A minibinder against an Exiguobacterium phage tail assembly chaperone

The starting design is a 63-residue minibinder with two helices joined by a loop. In the model it has no well-defined position on its target, a phage tail assembly chaperone from an unclassified Exiguobacterium.

Target sequence: MAKKTKLELLLGMKPVGNRDIYPSQRFKDAGAAITIRPITDEEFKAAQNLATDTSGEMDETVASLALIEKALVEPTVDELREATGALTNDAALRNQFLLGERAKISSEILSLSGLDMSFNAAVDEAKK

Starting design: MEEIKKRLEYLIKRLKELQEKLEVVPEESPDEIMYLKQAVGAIMKIKYVLDQIERVKEAEENS

Co-folded model of the target and the binder:
């Protein structure tokens, strides 16, 4: 068996794939998992810009909806909108997921994307 | 810059408090829902402030 270089080991790592979640007990009871994927830095920035006004005030509801819209894999938000007849992606999400379910989904998206609670980089930046 | 760094420190402390609360609240409780929303908001605000810090550093280097 050939020995792998450190680069080959790094490139063989897939630390993050899609994740199946149940946003609430009612989803668990129905056996209705949803699938999310990690988001990219560009997708995160787009969601942040959409949710943040020019004064820097963030609308957390808009932020959560924007994250979910980008990260839903099964169903996609487009599939959900078409299947339910909703006029907008926001309406599709609000009609199908309770507020608490959306909070859970968006927190899972951030966790899966590595935007976790590690503060080392932020603390180092604050010290400079 | 000093005000921006103080804002960052506050947000980091707040996020740590939210993490601690999330470990002890019942799943799907109203408190868990509230803390999850606040955590998502705090993470996004932290990234916004980090962007501000980067912009200020770039301006200082280009002046």
């Amino acid at each position: 068996m050939a020995k792998k270089t450190k680069l080959e080991l790094l490139l063989g790592m897939k630390p993050v794939g899609n994740r199946d979640i149940y946003p609430s007990q009612r989803f668990k009871d129905a056996g209705a998992a949803i699938t999310i994927r990690p988001i990219t830095d560009e997708e995160f920035k787009a969601a942040q810009n959409l949710a943040t006004d020019t004064s820097g005030e963030m609308d957390e509801t808009v932020a959560s909806l924007a994250l979910i819209e980008k990260a839903l894999v099964e169903p996609t938000v487009d599939e959900l909108r078409e299947a339910t007849g909703a006029l907008t992606n926001d309406a599709a999400l609000r009609n199908q997921f309770l507020l608490g379910e959306r909070a859970k989904i968006s927190s899972e998206i951030l966790s899966l994307s590595g935007l976790d609670m590690s503060f080392n980089a932020a603390v180092d930046e604050a010290k400079k | 810059m000093e005000e921006i760094k103080k804002r960052l420190e506050y947000l980091i402390k707040r996020l740590k408090e939210l993490q601690e609360k999330l470990e002890v609240v019942p799943e799907e409780s109203p408190d868990e829902i509230m803390y999850l929303k606040q955590a998502v908001g705090a993470i996004m605000k932290i990234k916004y402030v980090l962007d501000q810090i980067e912009r200020v550093k770039e301006a200082e280097e280009n002046s």

All structures and outcomes here are computed rather than measured, with each mutation judged by how a structure prediction rates the resulting interface. Each design is made from the baseline, the best design up to that point, and compared with it.

1. V40M, in the binder's second helix, leaves predicted binding about unchanged. The original valine has no dependable contacts to compare, while the methionine is modelled against target E60, A63, S64 and L110. A longer nonpolar side chain seems to fit there without offering an advantage, so V40 stays.

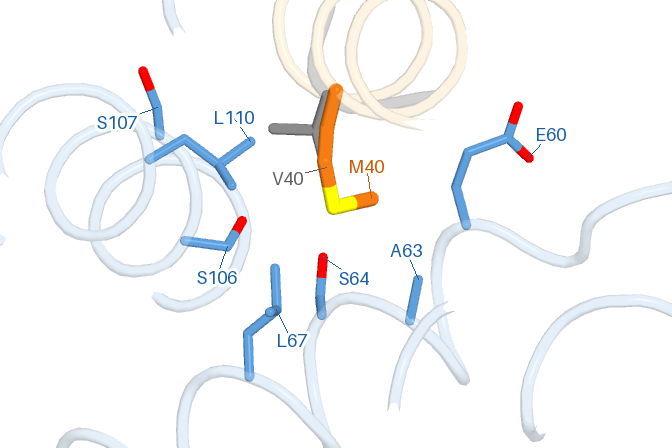
V40M near target E60, A63, S64 and L110, with the old side chain in gray, the new one in orange and target residues in blue. Only one of the repeated predictions is pictured each time, with dashes for its possible hydrogen bonds; some don't hold up in repeat predictions, and the text doesn't count them.

2. With I12V in the first helix, the design ranks about level with the baseline. Valine keeps the branched, nonpolar character of isoleucine with one carbon fewer, and it lies against target V123. The isoleucine's placement is too uncertain for comparison, and the mutation is not kept.

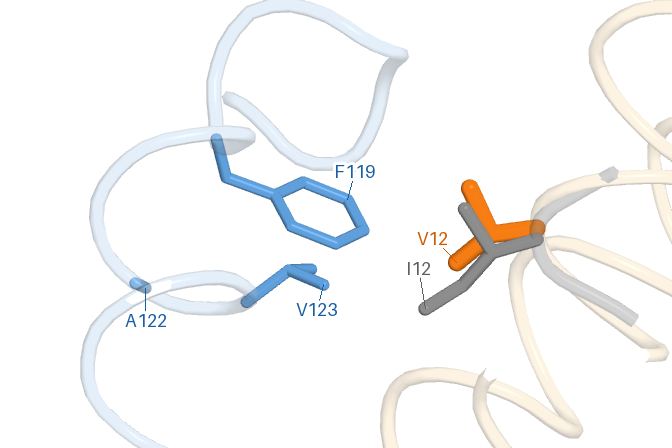
I12V beside target F119, A122 and V123.

3. L15Q in the first helix, with L36M and I43L in the second, makes no appreciable difference to predicted binding. One side chain becomes polar and the others change shape while staying hydrophobic. None can be placed reliably on the target before or after, and the starting design remains the baseline.

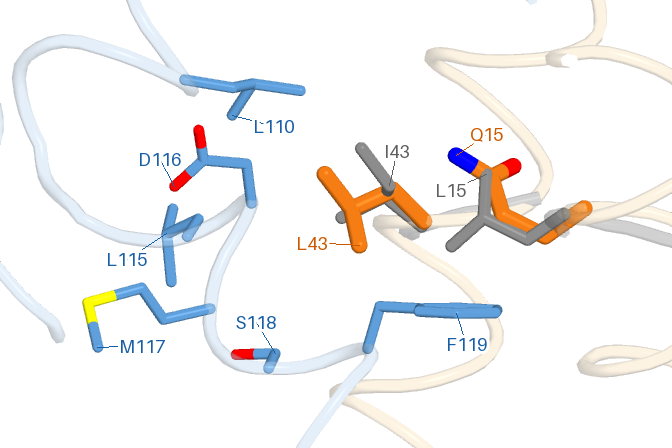
I43L and L15Q with target L110 and the stretch from L115 to F119.

4. I33D and L36I, early in the second helix, are predicted to weaken binding. Aspartate puts a charge where there was a hydrophobic group, and both new residues tend to favor helices less than those they replace. Either effect could matter, but neither design offers trustworthy contacts to explain the result. Both mutations are dropped.

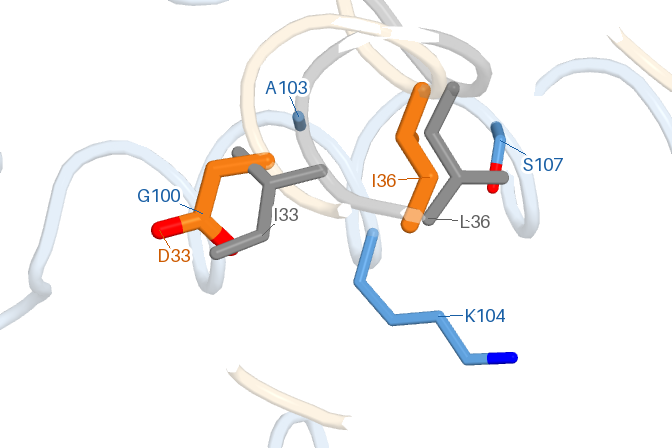
L36I and I33D near target G100, A103, K104 and S107.

5. K5V, near the start of the first helix, ranks about the same as the baseline. Trading a long, positive side chain for a short, nonpolar one leaves this position's relation to the target as unresolved as before. K5 is retained.

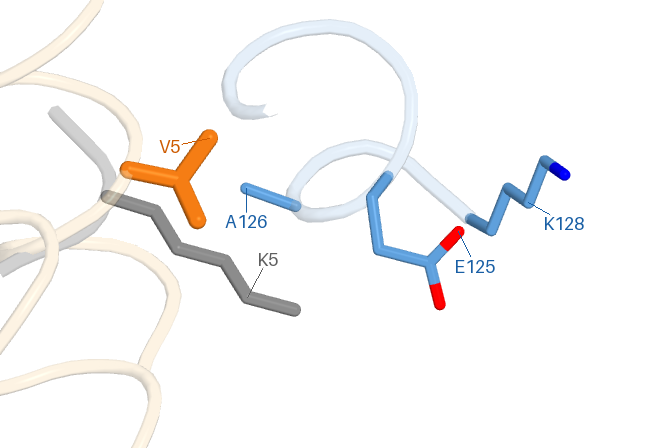
K5V with target E125, A126 and K128.

6. L15Y and Q19K, both in the first helix, improve predicted binding. Where the baseline has no settled placement, binder Y15 now rests against target D116 and F119 and forms a hydrogen bond to the backbone of D116. Binder K19 only grazes D116. Tyrosine suits a loop like this because its ring can meet a nonpolar side chain while its hydroxyl reaches exposed backbone. The contacts suggest a larger role for Y15, but the mutations are not tested separately. Both enter the new baseline.

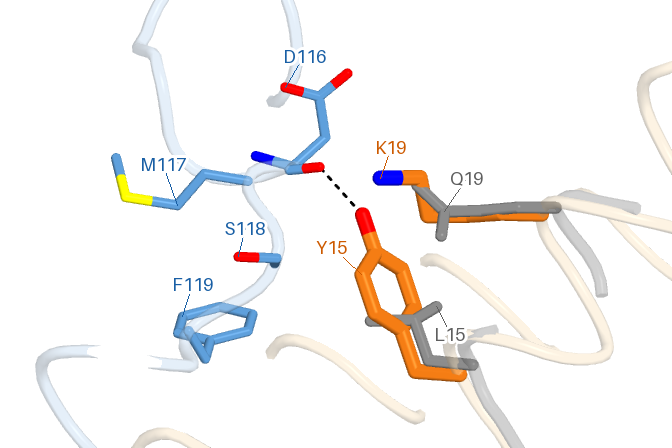
L15Y and Q19K beside target D116, M117, S118 and F119.

7. Combining E9N and K19E in the first helix with L36I in the second reduces predicted binding. In the baseline, binder E9 forms a salt bridge with target K127, K19 lies at the edge of target D116, and L36 leans on target A103 and K104. After mutation their placement is uncertain. Losing a charge pair, bringing an acid near D116 and altering the packing at 36 are all plausible costs. The baseline stands.

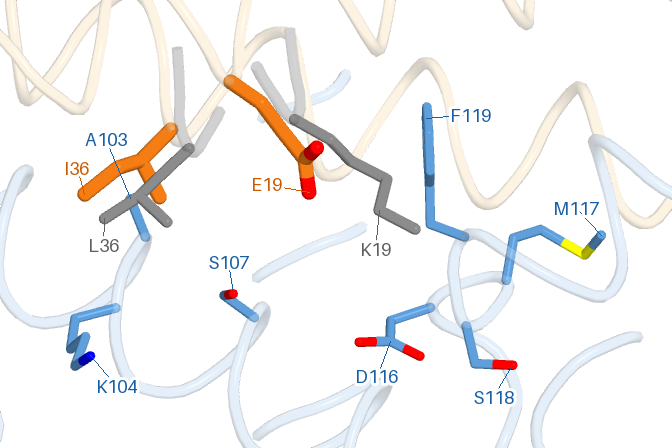
L36I and K19E with target A103, K104, D116 and F119.

8. K5D and K45E, one in each helix, produce a design that ranks lower. Binder K5 has only glancing contact with target A126 and K127, but binder K45 lies along target M58 and forms a salt bridge with E60. Neither acidic replacement is reliably positioned. A glutamate at 45 could repel E60, although its effect cannot be separated from that of K5D. Both lysines stay.

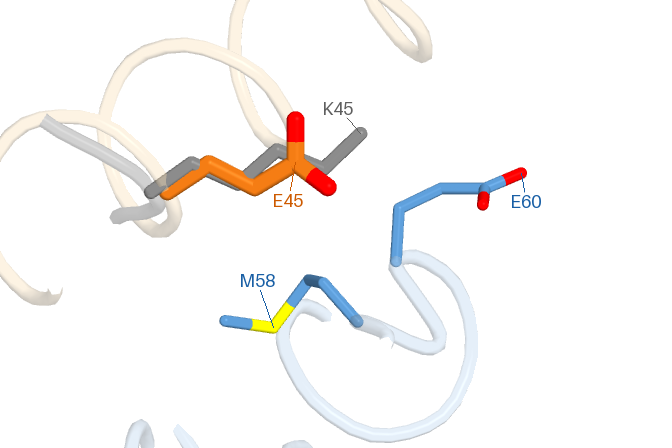
Binder K45E beside target M58 and E60.

9. M44F, in the middle of the second helix, is predicted to strengthen binding. The methionine sits among target F44, A47, Q48, M58 and A63, with a hydrogen bond from its backbone to Q48. Phenylalanine keeps all of these and also reaches target L67. A broad, rigid ring probably fills this largely nonpolar pocket better than a flexible chain. Elsewhere, binder K5 gains a hydrogen bond to the backbone of target K128, and binder K57 a salt bridge with target E125. This design becomes the baseline.

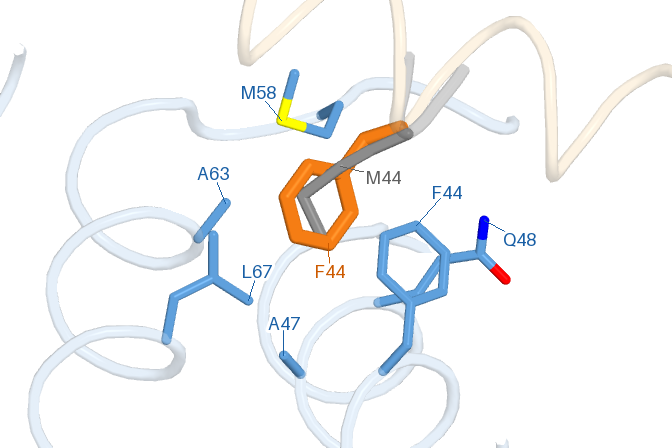
Binder M44F among target F44, A47, Q48, M58, A63 and L67.

10. E28H in the loop, with K37A and F44R in the second helix, greatly reduces predicted binding. In the baseline, binder E28 meets target S24 and Q25 and hydrogen bonds to the Q25 backbone, K37 skims target E60, L99 and A103, and binder F44 occupies its pocket. None of the replacements has a dependable placement. Forcing a charged arginine into a nonpolar site is a likely cost, though the other mutations may contribute. All are discarded.

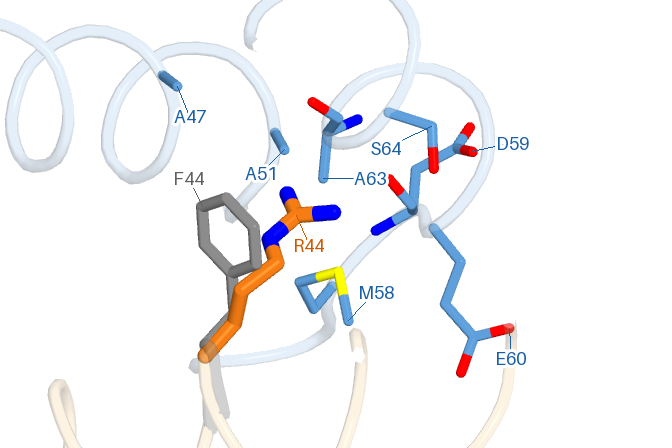
Binder F44R, with the variant laid onto the earlier design's pose, near target A47, M58, E60 and A63.

11. K5Y leaves predicted binding essentially where it is. The lysine touches target A126 and hydrogen bonds to the backbones of A126 and K128, while tyrosine keeps the A126 bond and rests against K127. Binder L8, I43 and I53 gain contact with target V123, F119 and A126 respectively, but the salt bridge from binder K57 to target E125 disappears. The gains and losses may offset one another, and K5 stays.

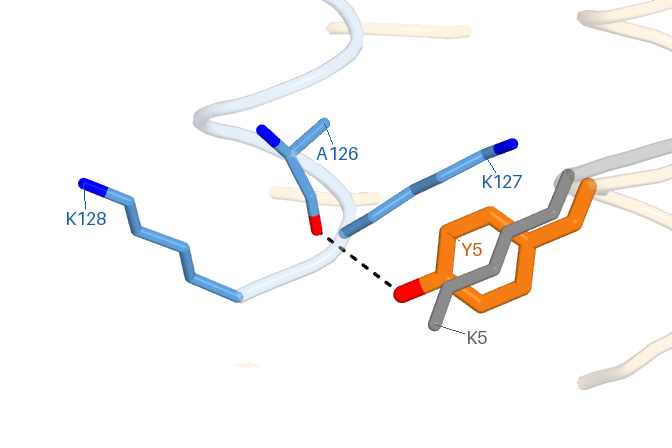
K5Y next to target A126, K127 and K128.

12. R14E in the first helix, together with the reversion F44M, ranks lower. Binder position 14 makes no consistent contact with the target in either form. Methionine at 44 touches the same target residues as phenylalanine, including L67, and binder E9 gains contact with target K127, so the contacts do not explain the decline. The result agrees with design 9 in suggesting that the ring's fit matters more than merely reaching L67, though R14E could also act through charge or helix stability. Neither mutation is kept.

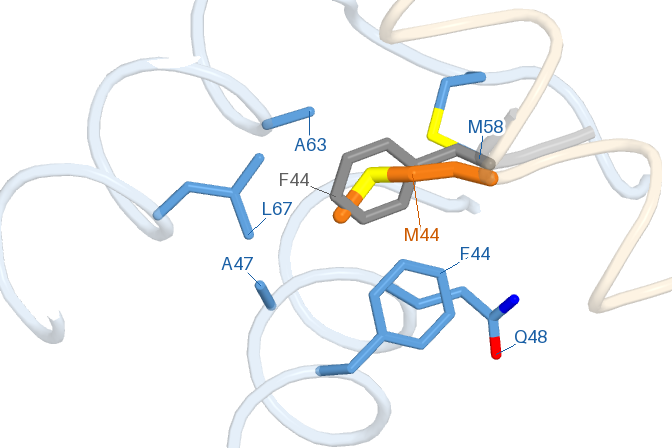
Binder F44M surrounded by target F44, A47, Q48, M58, A63 and L67.

13. With K37R in the second helix, predicted binding is improved. The lysine only brushes target E60, L99 and A103, whereas arginine hydrogen bonds to T61 and settles against L99. Its greater reach and flat guanidinium group probably suit this spot, where polar and nonpolar target residues adjoin. R37 is carried into the new baseline.

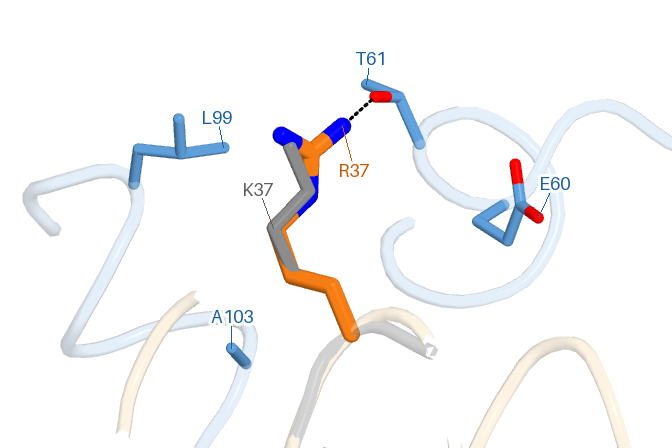
K37R with target E60, T61, L99 and A103.

14. R37K, F44L and K47Y, all in the second helix, are together predicted to weaken binding. Lysine at 37 touches target E60 but gives up the T61 hydrogen bond and the L99 contact. Leucine at 44 retains target F44, M58 and L110 and the backbone hydrogen bond to Q48, but loses packing against A47, Q48, A63 and L67. Binder K47 meets only target F44, while tyrosine adds L115, F119 and a hydrogen bond to the L115 backbone. Losses at 37 and 44 may outweigh any benefit at 47. The baseline is retained.

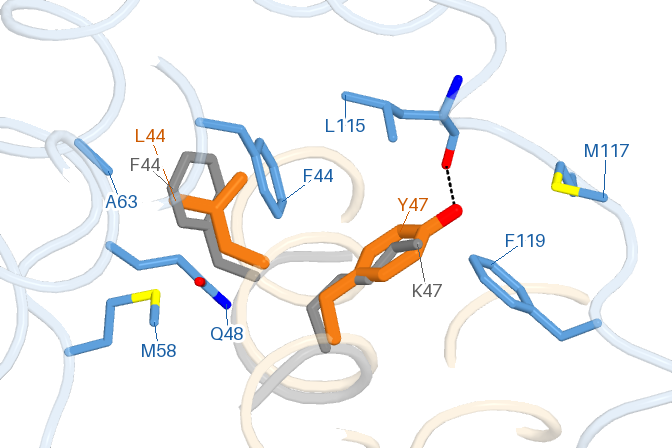
Binder F44L and K47Y with target F44, Q48, M58, L115 and F119.

15. I53N, late in the second helix, lowers the design's rank. The isoleucine makes only marginal contact with target A126, and asparagine has no persistent partner on the target. So small a contact change explains little. Asparagine is a poor helix former and may disturb the binder's own packing, and I53 stays.

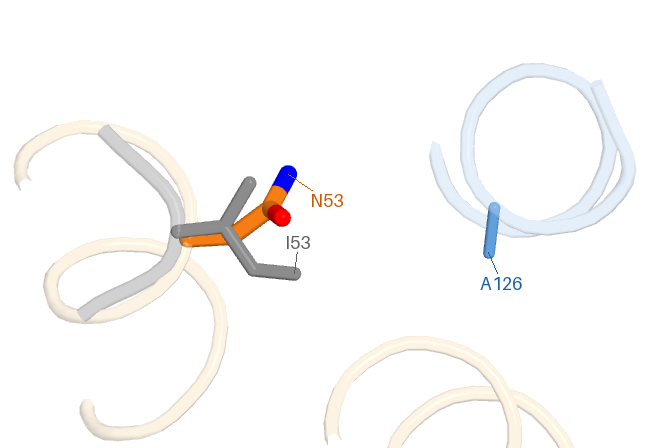
I53N near target A126.

16. I43M, also in the second helix, reduces predicted binding. Methionine keeps the isoleucine's contacts with target L110, L115 and D116 and adds F119, but binder Y15 loses its hydrogen bond to the D116 backbone. The longer chain may shift the target loop relative to Y15, so that a local gain in contact comes at a neighbor's expense. I43 is kept.

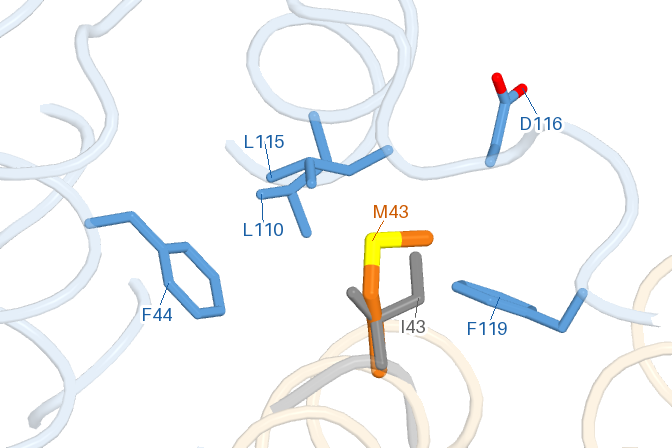
I43M among target F44, L110, L115, D116 and F119.

17. L8D in the first helix and E28Q in the loop rank far lower than the baseline. Binder position 8 trades a faint contact with target A126 for an equally faint one with V123. Glutamine at 28 still meets target S24 but loses both the Q25 contact and the hydrogen bond to its backbone. That loss may matter, and replacing a helical leucine with aspartate could also destabilize the binder itself. The effects cannot be separated, and both mutations are dropped.

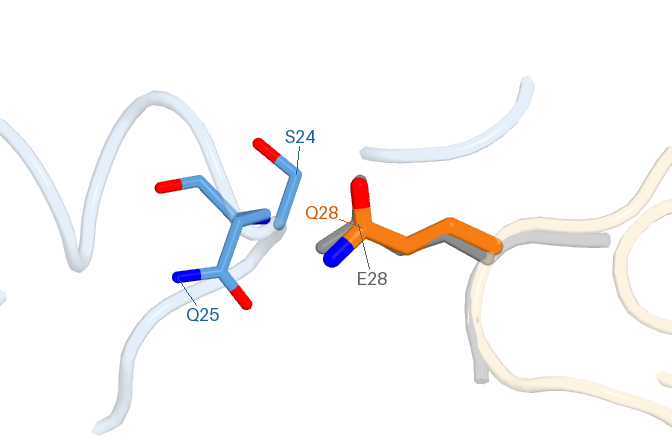
E28Q beside target S24 and Q25.

18. K47W, Y48K and L50I, close together in the second helix, give a design that ranks higher. Tryptophan keeps the lysine's contact with target F44, extends across L115, M117 and F119, and hydrogen bonds to the L115 backbone. Its large ring and NH donor are a plausible match for these hydrophobic side chains and the exposed loop backbone. Binder K48 keeps the tyrosine's contact with target Q48 but loses T52, while I50 keeps target A122 and adds F119. Binder V40 loses contact with target S106. Although position 47 changes most visibly, no design isolates its effect, and all three mutations join the baseline.

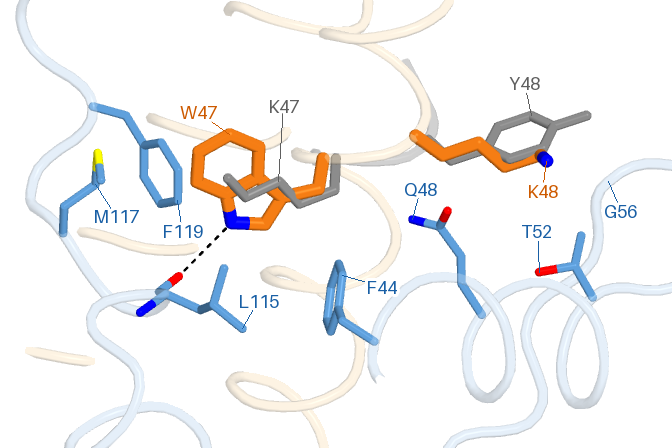
K47W and Y48K with target F44, Q48, T52, L115, M117 and F119.

19. E9D in the first helix has no clear effect on predicted binding. Glutamate is only loosely in touch with target V123 and K127, whereas the shorter aspartate forms a salt bridge with K127. Binder K5 gains a hydrogen bond to the K127 backbone, and binder L8 meets V123 and K127. In exchange, binder K5 leaves target A126, K16 loses its hydrogen bond to target N120, and I43 leaves target L115. The contacts appear to be redistributed without net benefit, so E9 stays.

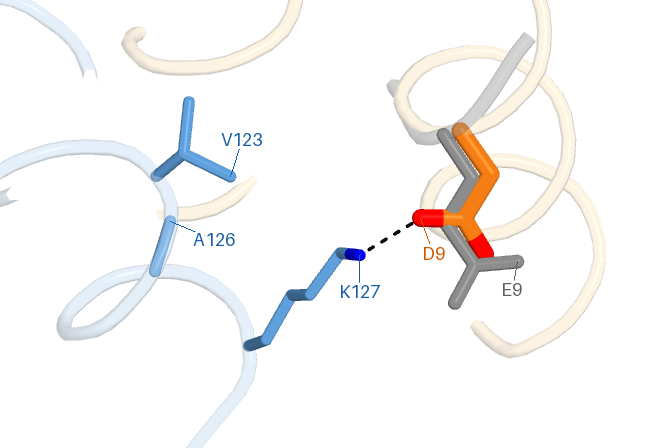
E9D near target V123, A126 and K127.

The best design overall is design 18, which carries L15Y, Q19K, K37R, M44F, K47W, Y48K and L50I. It ranks far higher than the starting design, and its interface is predicted with confidence.

Final design: MEEIKKRLEYLIKRYKELKEKLEVVPEESPDEIMYLRQAVGAIFKIWKVIDQIERVKEAEENS

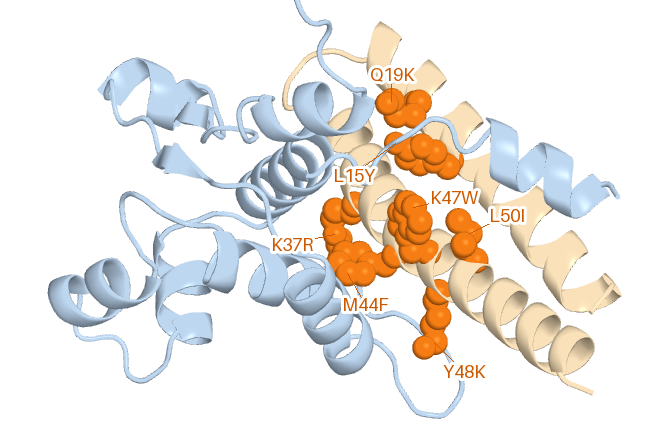
The whole final complex, with the target in pale blue, the binder in pale orange and side chains that differ from the start as orange spheres.

The predictions favor a binder whose second helix presents a hydrophobic face with aromatic residues at its center. At binder position 44, phenylalanine is preferred to methionine in the pocket formed by target F44, A47, Q48, M58, A63 and L67. At 37, arginine is preferred to lysine, and in the final model it meets target L99, hydrogen bonds to T61 and forms a salt bridge with E60. These preferences have the firmest support because each comes from a single mutation.

The target loop from L115 to F119 appears to favor aromatic side chains that can also hydrogen bond to its backbone, as binder Y15 and W47 do, although both arrive alongside other mutations. Around them, binder I12, I46 and I50 supply aliphatic contact with target F119, and V40 and I43 cover target L110. Polar contacts line the edges. Binder E27, D51 and K57 pair with target K28, K45 and E125 respectively, while binder E28 hydrogen bonds to the backbone of target Q25 and K16 to target N120.

The single mutations tried at binder positions 5, 9, 12 and 40 make little predicted difference, even when they add contacts. The predictions argue directly against methionine at 43 and asparagine at 53. With less certainty, because the evidence comes from combined mutations, they also disfavor leucine or arginine at 44, acids facing target E60 or D116, replacement of binder E28, and aspartate in place of the helical hydrophobic residues L8 and I33.